# Side-chain swaps in a minibinder against a bacterial peptidase

The target is a bacterial peptidase.

Target sequence: MIRSFRHKGLRRFFEDDEASKLPADMLERIRTILSFLDAASKIEELDQPSFRLHPLKGRLRGLWAITVRANWRIVFGFEDGGAIDVDFMDYH

Starting binder: SLAEKEVAYLRGLFEVVDRVVAEPSASADTKNQLRISKRNSERSVRGGTAEQVEQFRRALARRLKGLDPEGRRLAEEVRRRAQ

Computed backbone of the complex, before any changes:
């Protein structure tokens, strides 16, 4: 279950299918990742081979990352069976 | 096959979602959450593995159970028929 978004463009895409704030060539990949985030009740259910799921370190410690493509990541917390503060960032 | 059984079960749950969303008494938030969950599940049927279809079926059943009492009752009926 997705409980909250940090990125407004992701929220609009997930809730309203409004894609204008997201890279057009990544939309189907982003939609797939968001679908799995919404379906998941355990972090292990997100451990799909192509996602490269991993915990983050440093100032983003406690968060998880899934690779969209290249340097782009979906970053989120996972608490009480749900994804929180789902964000989309260029991570270099 | 197991995948065909999971798809049939999931499609039965789609009909339950449609009935709940059609109810005037269901909240806008409930309707929106169910529409999104159904849309995501429909994608899993078209291109997903049997495991992914099962994951989305479980997630949709769980959401119906948690969001709407009549939806919970209808989803349990669908579960029994799928056995």
């Amino acid at each position: 279950m997705i409980r909250s978004f940090r990125h407004k463009g992701l929220r609009r895409f997930f809730e309203d299918d409004e894609a204008s704030k997201l890279p057009a060539d990544m939309l189907e990949r982003i939609r797939t990742i968001l679908s799995f985030l919404d379906a998941a009740s355990k972090i292990e259910e997100l451990d799909q081979p192509s996602f490269r799921l991993h915990p983050l370190k440093g100032r983003l410690r406690g968060l998880w990352a899934i690779t969209v493509r290249a340097n782009w990541r979906i970053v989120f917390g996972f608490e009480d069976g749900g994804a929180i503060d789902v964000d989309f960032m260029d991570y270099h | 096959s197991l995948a065909e059984k999971e798809v049939a079960y999931l499609r039965g749950l789609f009909e339950v979602v449609d009935r709940v969303v059609a109810e005037p008494s269901a909240s806008a938030d409930t309707k929106n959450q169910l529409r999104i969950s159904k849309r995501n599940s429909e994608r899993s049927v078209r291109g997903g593995t049997a495991e992914q279809v099962e994951q989305f079926r479980r997630a949709l059943a769980r959401r119906l159970k948690g969001l709407d009492p009549e939806g919970r009752r209808l989803a349990e009926e669908v579960r029994r028929r799928a056995q």

All structures and outcomes here are computed predictions, and none comes from an experiment.

## R43->D

Problem: Is the predicted effect of R43->D, in binder helix 2, on affinity positive, negative, or null?

Solution: Strongly negative, so the starting design remains the baseline. R43 forms a salt bridge with target E28 and rests against target R31 despite their shared charge. With D43, the binder cannot be placed reliably. A short acidic side chain probably trades attraction to E28 for repulsion.

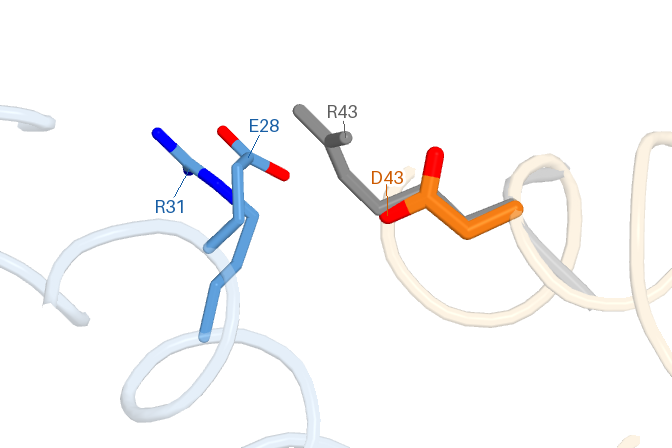
R43->D overlaid on the baseline pose near target E28 and R31, with the old side chain gray, the new one orange and target residues blue. Throughout, dashed lines are the polar contacts of just the one model drawn; the discussion ignores those that don't recur across predictions.

## Q55->E

Problem: Is the version with Q55->E, in binder helix 3, predicted to bind better than the baseline?

Solution: No, it is predicted to bind far more poorly. Q55 only grazes target F36, E45 and Q48, and the variant has no dependable binding geometry. A negative charge beside target E45 is a plausible cause.

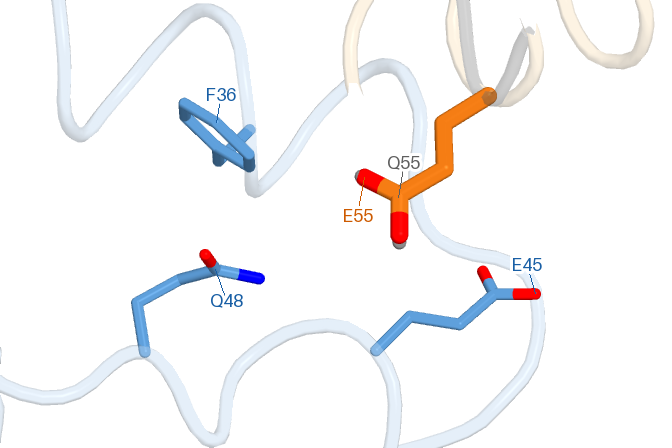
Q55->E overlaid on the baseline pose, with target F36, E45 and Q48.

## R43->W and Q55->L

Problem: Would R43->W together with Q55->L disrupt binding to the target?

Solution: No, the pair greatly enhances predicted binding and becomes the baseline. W43 gives up the salt bridge to target E28 and lies against target F36. L55 settles onto target F36, A39 and E45, while binder R39 gains a salt bridge to target D17 and contact with target R31. Covering the nonpolar patch around F36 probably helps, though this variant cannot separate the two swaps.

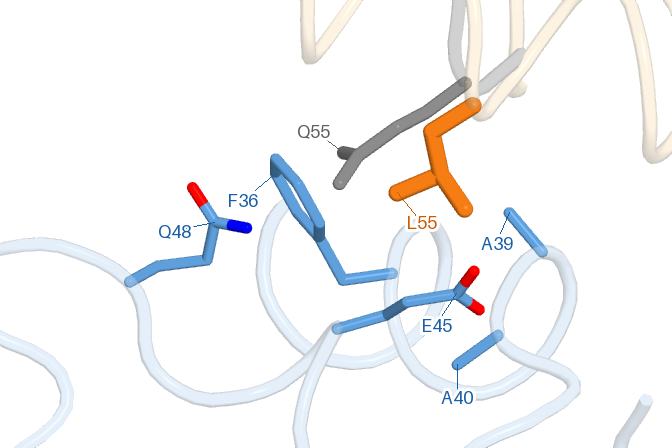
Q55->L with target F36, A39, A40, E45 and Q48.

## I36->W

Problem: How would you describe the impact of I36->W, in binder helix 2, on binding?

Solution: Negative, according to the prediction. I36 sits against target F14 and E15. W36 reaches target F13, F14, R31 and L34 and hydrogen-bonds to the F14 backbone, while binder R39 loses its own bond to that backbone. The bulky ring may displace a useful neighbor, offsetting its broader contact.

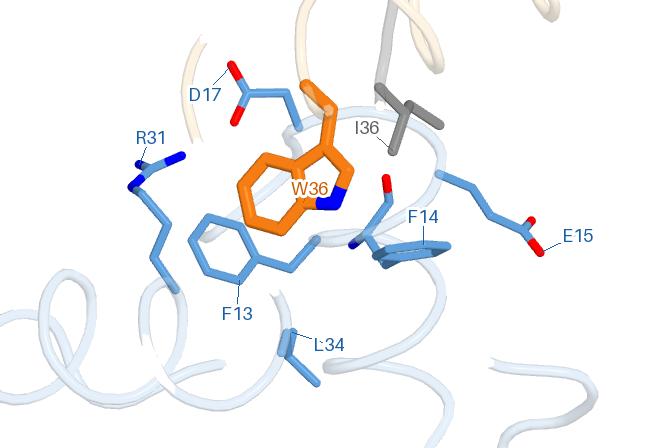
I36->W with target F13, F14, E15, D17, R31 and L34.

## R39->N and F56->R

Problem: Is the combined effect of R39->N in helix 2 and F56->R in helix 3 positive, negative, or null?

Solution: Strongly negative for predicted affinity. The shorter N39 loses the bonds to target D17 and the target F14 backbone. F56 covers target S35, F36 and A39, whereas R56 keeps only S35, adding a hydrogen bond to its backbone and a salt bridge to target D38. Binder W43 also leaves F36. The new polar links apparently cannot repay these losses, but neither swap can be blamed alone.

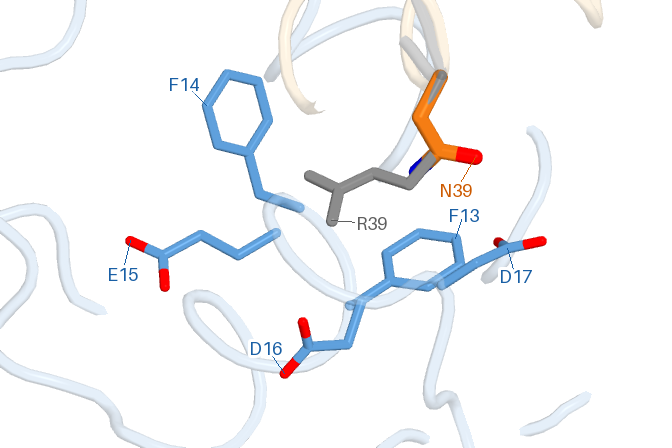
R39->N, with the baseline binder overlaid on the variant's pose, near target F13, F14, E15, D16 and D17.

## F56->H

Problem: Could you check whether the F56->H version is a better binder than the baseline?

Solution: It is predicted to be poorer. H56 keeps contact with target A39 but loses target S35 and F36. The smaller, more polar ring seems to cover this stretch of target helix less well.

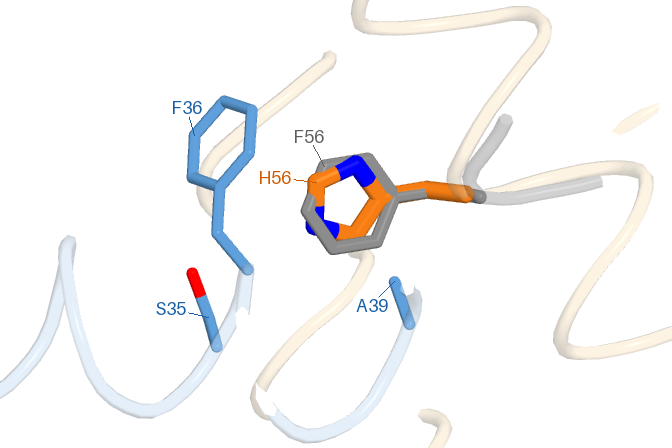
F56->H with target S35, F36 and A39.

## V21->I

Problem: Would V21->I, in binder helix 1, disrupt binding to the target?

Solution: No, predicted binding looks about the same, and the baseline keeps V21. Neither side chain makes lasting contact with the target, so an extra carbon here probably matters little.

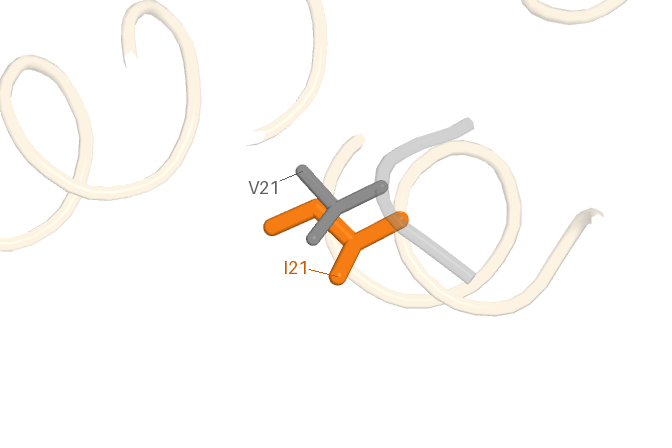
V21->I, with no target residue near enough to be drawn.

## F56->T

Problem: What impact would you expect F56->T to have on binding?

Solution: The predicted impact is negative. T56 merely brushes target A39 and no longer lies against target S35 or F36. Binder R39 and N40 also change partners. Threonine is probably too short to replace the ring.

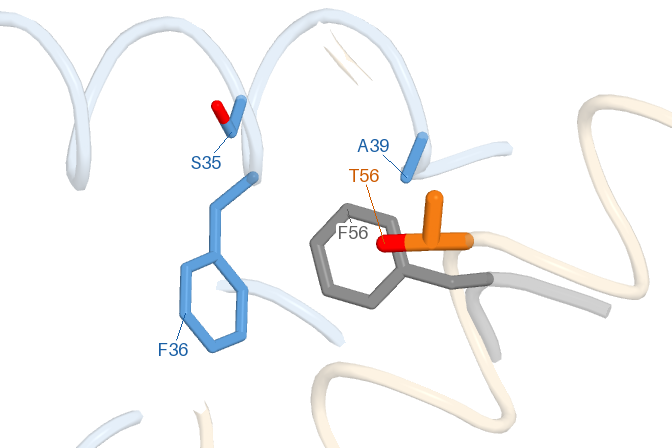
F56->T with target S35, F36 and A39.

## F56->Y

Problem: Is the effect of F56->Y on affinity positive, negative, or null?

Solution: Strongly negative in the prediction. Y56 retains contact with target S35, F36 and A39 and adds a hydrogen bond to the F36 backbone, so its own contacts do not explain the drop. Accommodating the hydroxyl may shift the binder, since R39 loses its salt bridge to target D17 and other helix 2 contacts rearrange.

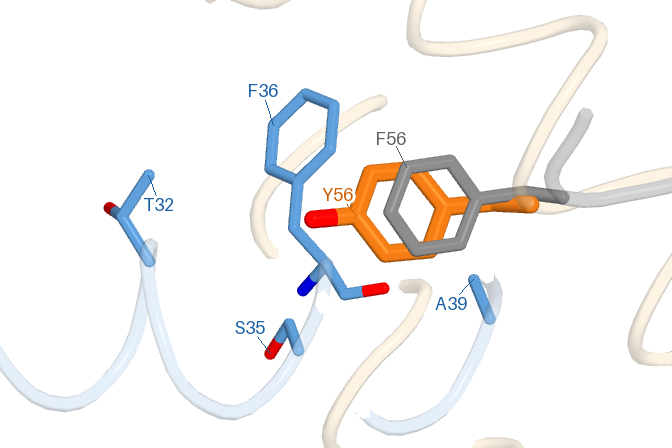
F56->Y with target T32, S35, F36 and A39.

## L55->H

Problem: Is the L55->H version a better binder than the baseline?

Solution: No, it is predicted to be far poorer. H55 touches target F36, A39 and E45 just as L55 does, so the partners alone give no explanation. Burying a polar ring is probably less favorable than burying leucine, in keeping with the earlier result for glutamate here.

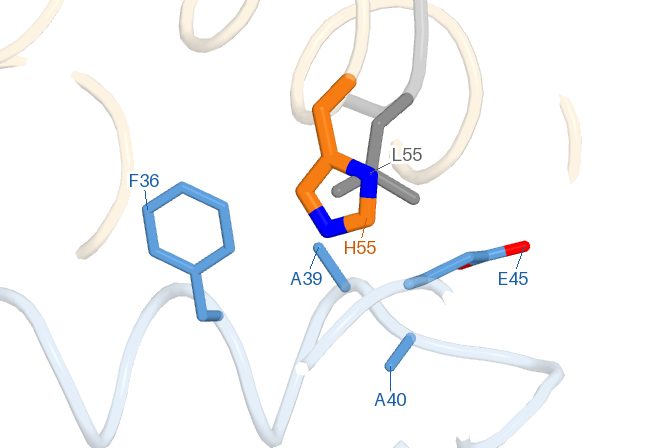
L55->H with target F36, A39, A40 and E45.

## A59->L

Problem: Would A59->L, in binder helix 3, disrupt binding to the target?

Solution: Yes, modelled binding is severely disrupted. A59 fits against target A39. L59 also reaches target D38, but binder R62 loses its hydrogen bond to the target A39 backbone, and binder N40 its bond to target S35. The larger side chain may wedge the helices apart.

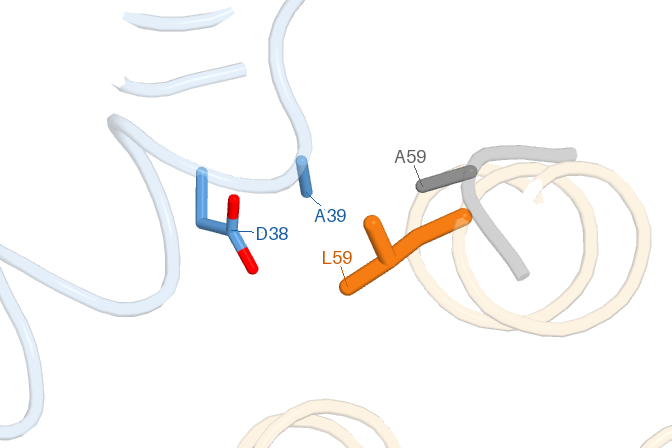
A59->L with target D38 and A39.

## W43->M and A59->K

Problem: How would you describe the joint impact of W43->M and A59->K on binding?

Solution: Very negative, by prediction. In the baseline, W43 meets target F36 and A59 meets target A39, but the variant's placement is too uncertain to assign contacts. Crowding by lysine would fit the A59->L result, although either swap could contribute.

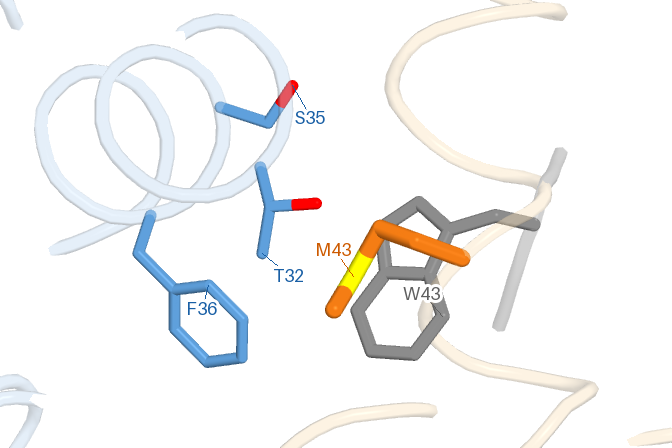
W43->M with target T32, S35 and F36.

## L55->V and F56->H

Problem: Is the effect of L55->V with F56->H on affinity positive, negative, or null?

Solution: The computed effect is strongly negative. V55 keeps only target F36, and H56 touches target S35 and F36, so neither now covers target A39. Since F56->H alone costs less, shortening L55 probably adds to the damage.

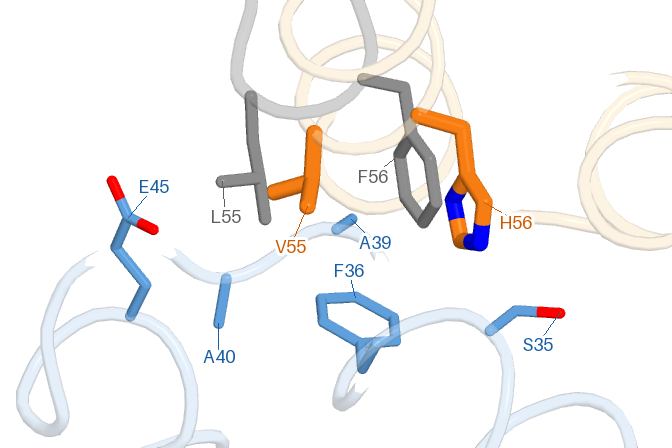
L55->V and F56->H with target S35, F36, A39, A40 and E45.

## R63->M

Problem: Does the version with R63->M, in binder helix 3, bind better than the baseline?

Solution: No, it is expected to bind more poorly. R63 forms a salt bridge with target D38, whereas M63 finds no stable partner. Binder R39 also loses its bridge to target D17. Methionine is long and flexible too, which suggests that the charge is what matters.

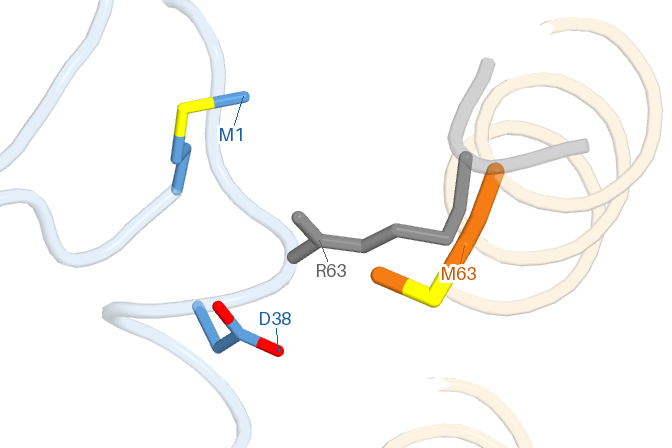
R63->M with target M1 and D38.

## S44->I

Problem: Would S44->I, in binder helix 2, disrupt binding to the target?

Solution: No, it enhances predicted binding and joins the baseline. Neither S44 nor I44 touches the target consistently here, so direct contacts do not explain the gain. Binder R39 trades its salt bridge with target D17 for simple contact and bonds to the target E15 backbone. Binder N40 gains contact with target F14 and loses its hydrogen bond to target S35, which thus appears dispensable. Isoleucine may change how helix 2 sits.

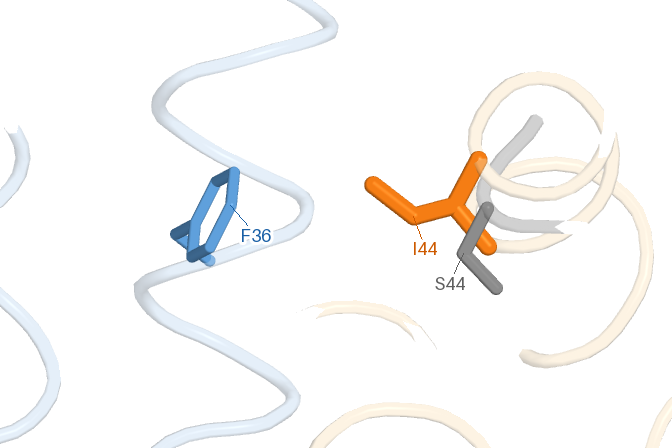
S44->I with target F36.

## W43->R

Problem: With I44 in place, how would you describe the impact of W43->R on binding?

Solution: Positive in the prediction, making this variant the baseline. Before the swap, W43 lies against target T32, S35 and F36 and hydrogen-bonds to S35. R43 restores the salt bridge to target E28, rests on target R31 and hydrogen-bonds to target T32. Binder I44 now contacts F36, perhaps taking over tryptophan's nonpolar role. This hints that Q55->L drove the earlier paired gain, though that swap is never tested alone.

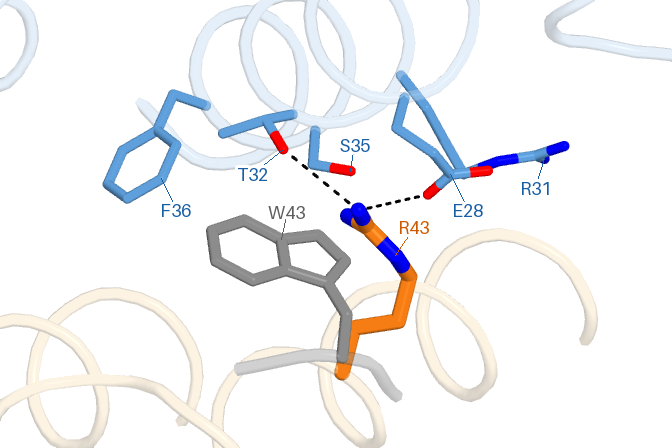
W43->R with target E28, R31, T32, S35 and F36.

## F56->I

Problem: Is the effect of F56->I on affinity positive, negative, or null?

Solution: The predicted effect is strongly negative, and F56 stays. I56 loses target S35 and F36 and only skims target A39, while binder R43 loses its bond to target T32. Hydrophobicity alone seems insufficient without phenylalanine's reach and flat shape.

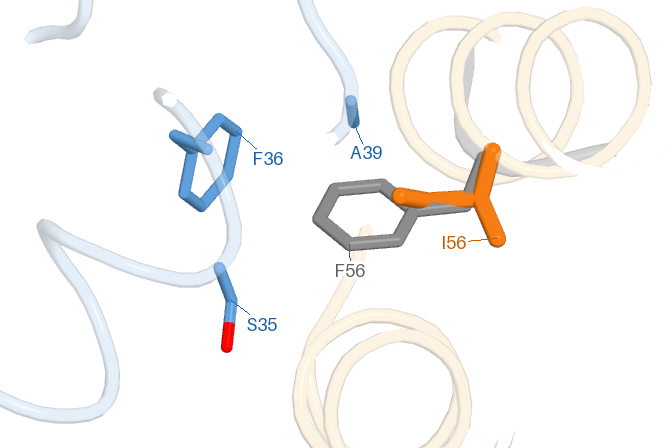
F56->I with target S35, F36 and A39.

## Q55->L and S44->I together

The best design overall differs from the start by Q55->L and S44->I, with position 43 back to arginine. It is predicted to bind far better than the start, and its interface is modelled with confidence.

Final binder: SLAEKEVAYLRGLFEVVDRVVAEPSASADTKNQLRISKRNSERIVRGGTAEQVELFRRALARRLKGLDPEGRRLAEEVRRRAQ

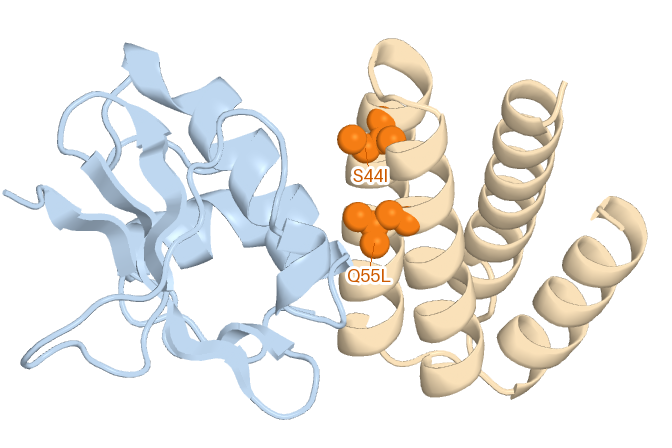
The final complex, with the target pale blue, the binder pale orange and the side chains changed by S44->I and Q55->L as orange spheres.

## What this target wants from a binder

The predictions favor nonpolar cover over the target helix bearing S35, F36 and A39. Binder helix 3 supplies it with leucine at 55, phenylalanine at 56 and a small alanine at 59, helped by Q52 and by I44 from helix 2. Position 56 is especially selective, as even tyrosine fares far worse.

Around this patch, they favor long, positive side chains facing the target's acids: binder R43 with target E28, binder R63 with target D38 and, in the final model, binder R58 with target E45. Binder R39 and R62 hydrogen-bond to the target backbone at F14 and A39 respectively, and binder I36 gives compact cover to target F14 and E15.

The predictions argue against acids at binder positions 43 and 55, histidine at 55, extra bulk at 36 or 59, replacing F56, and removing the charge at 63. They do not reward added contacts as such, since W36, Y56 and L59 each gain interactions yet lower predicted affinity.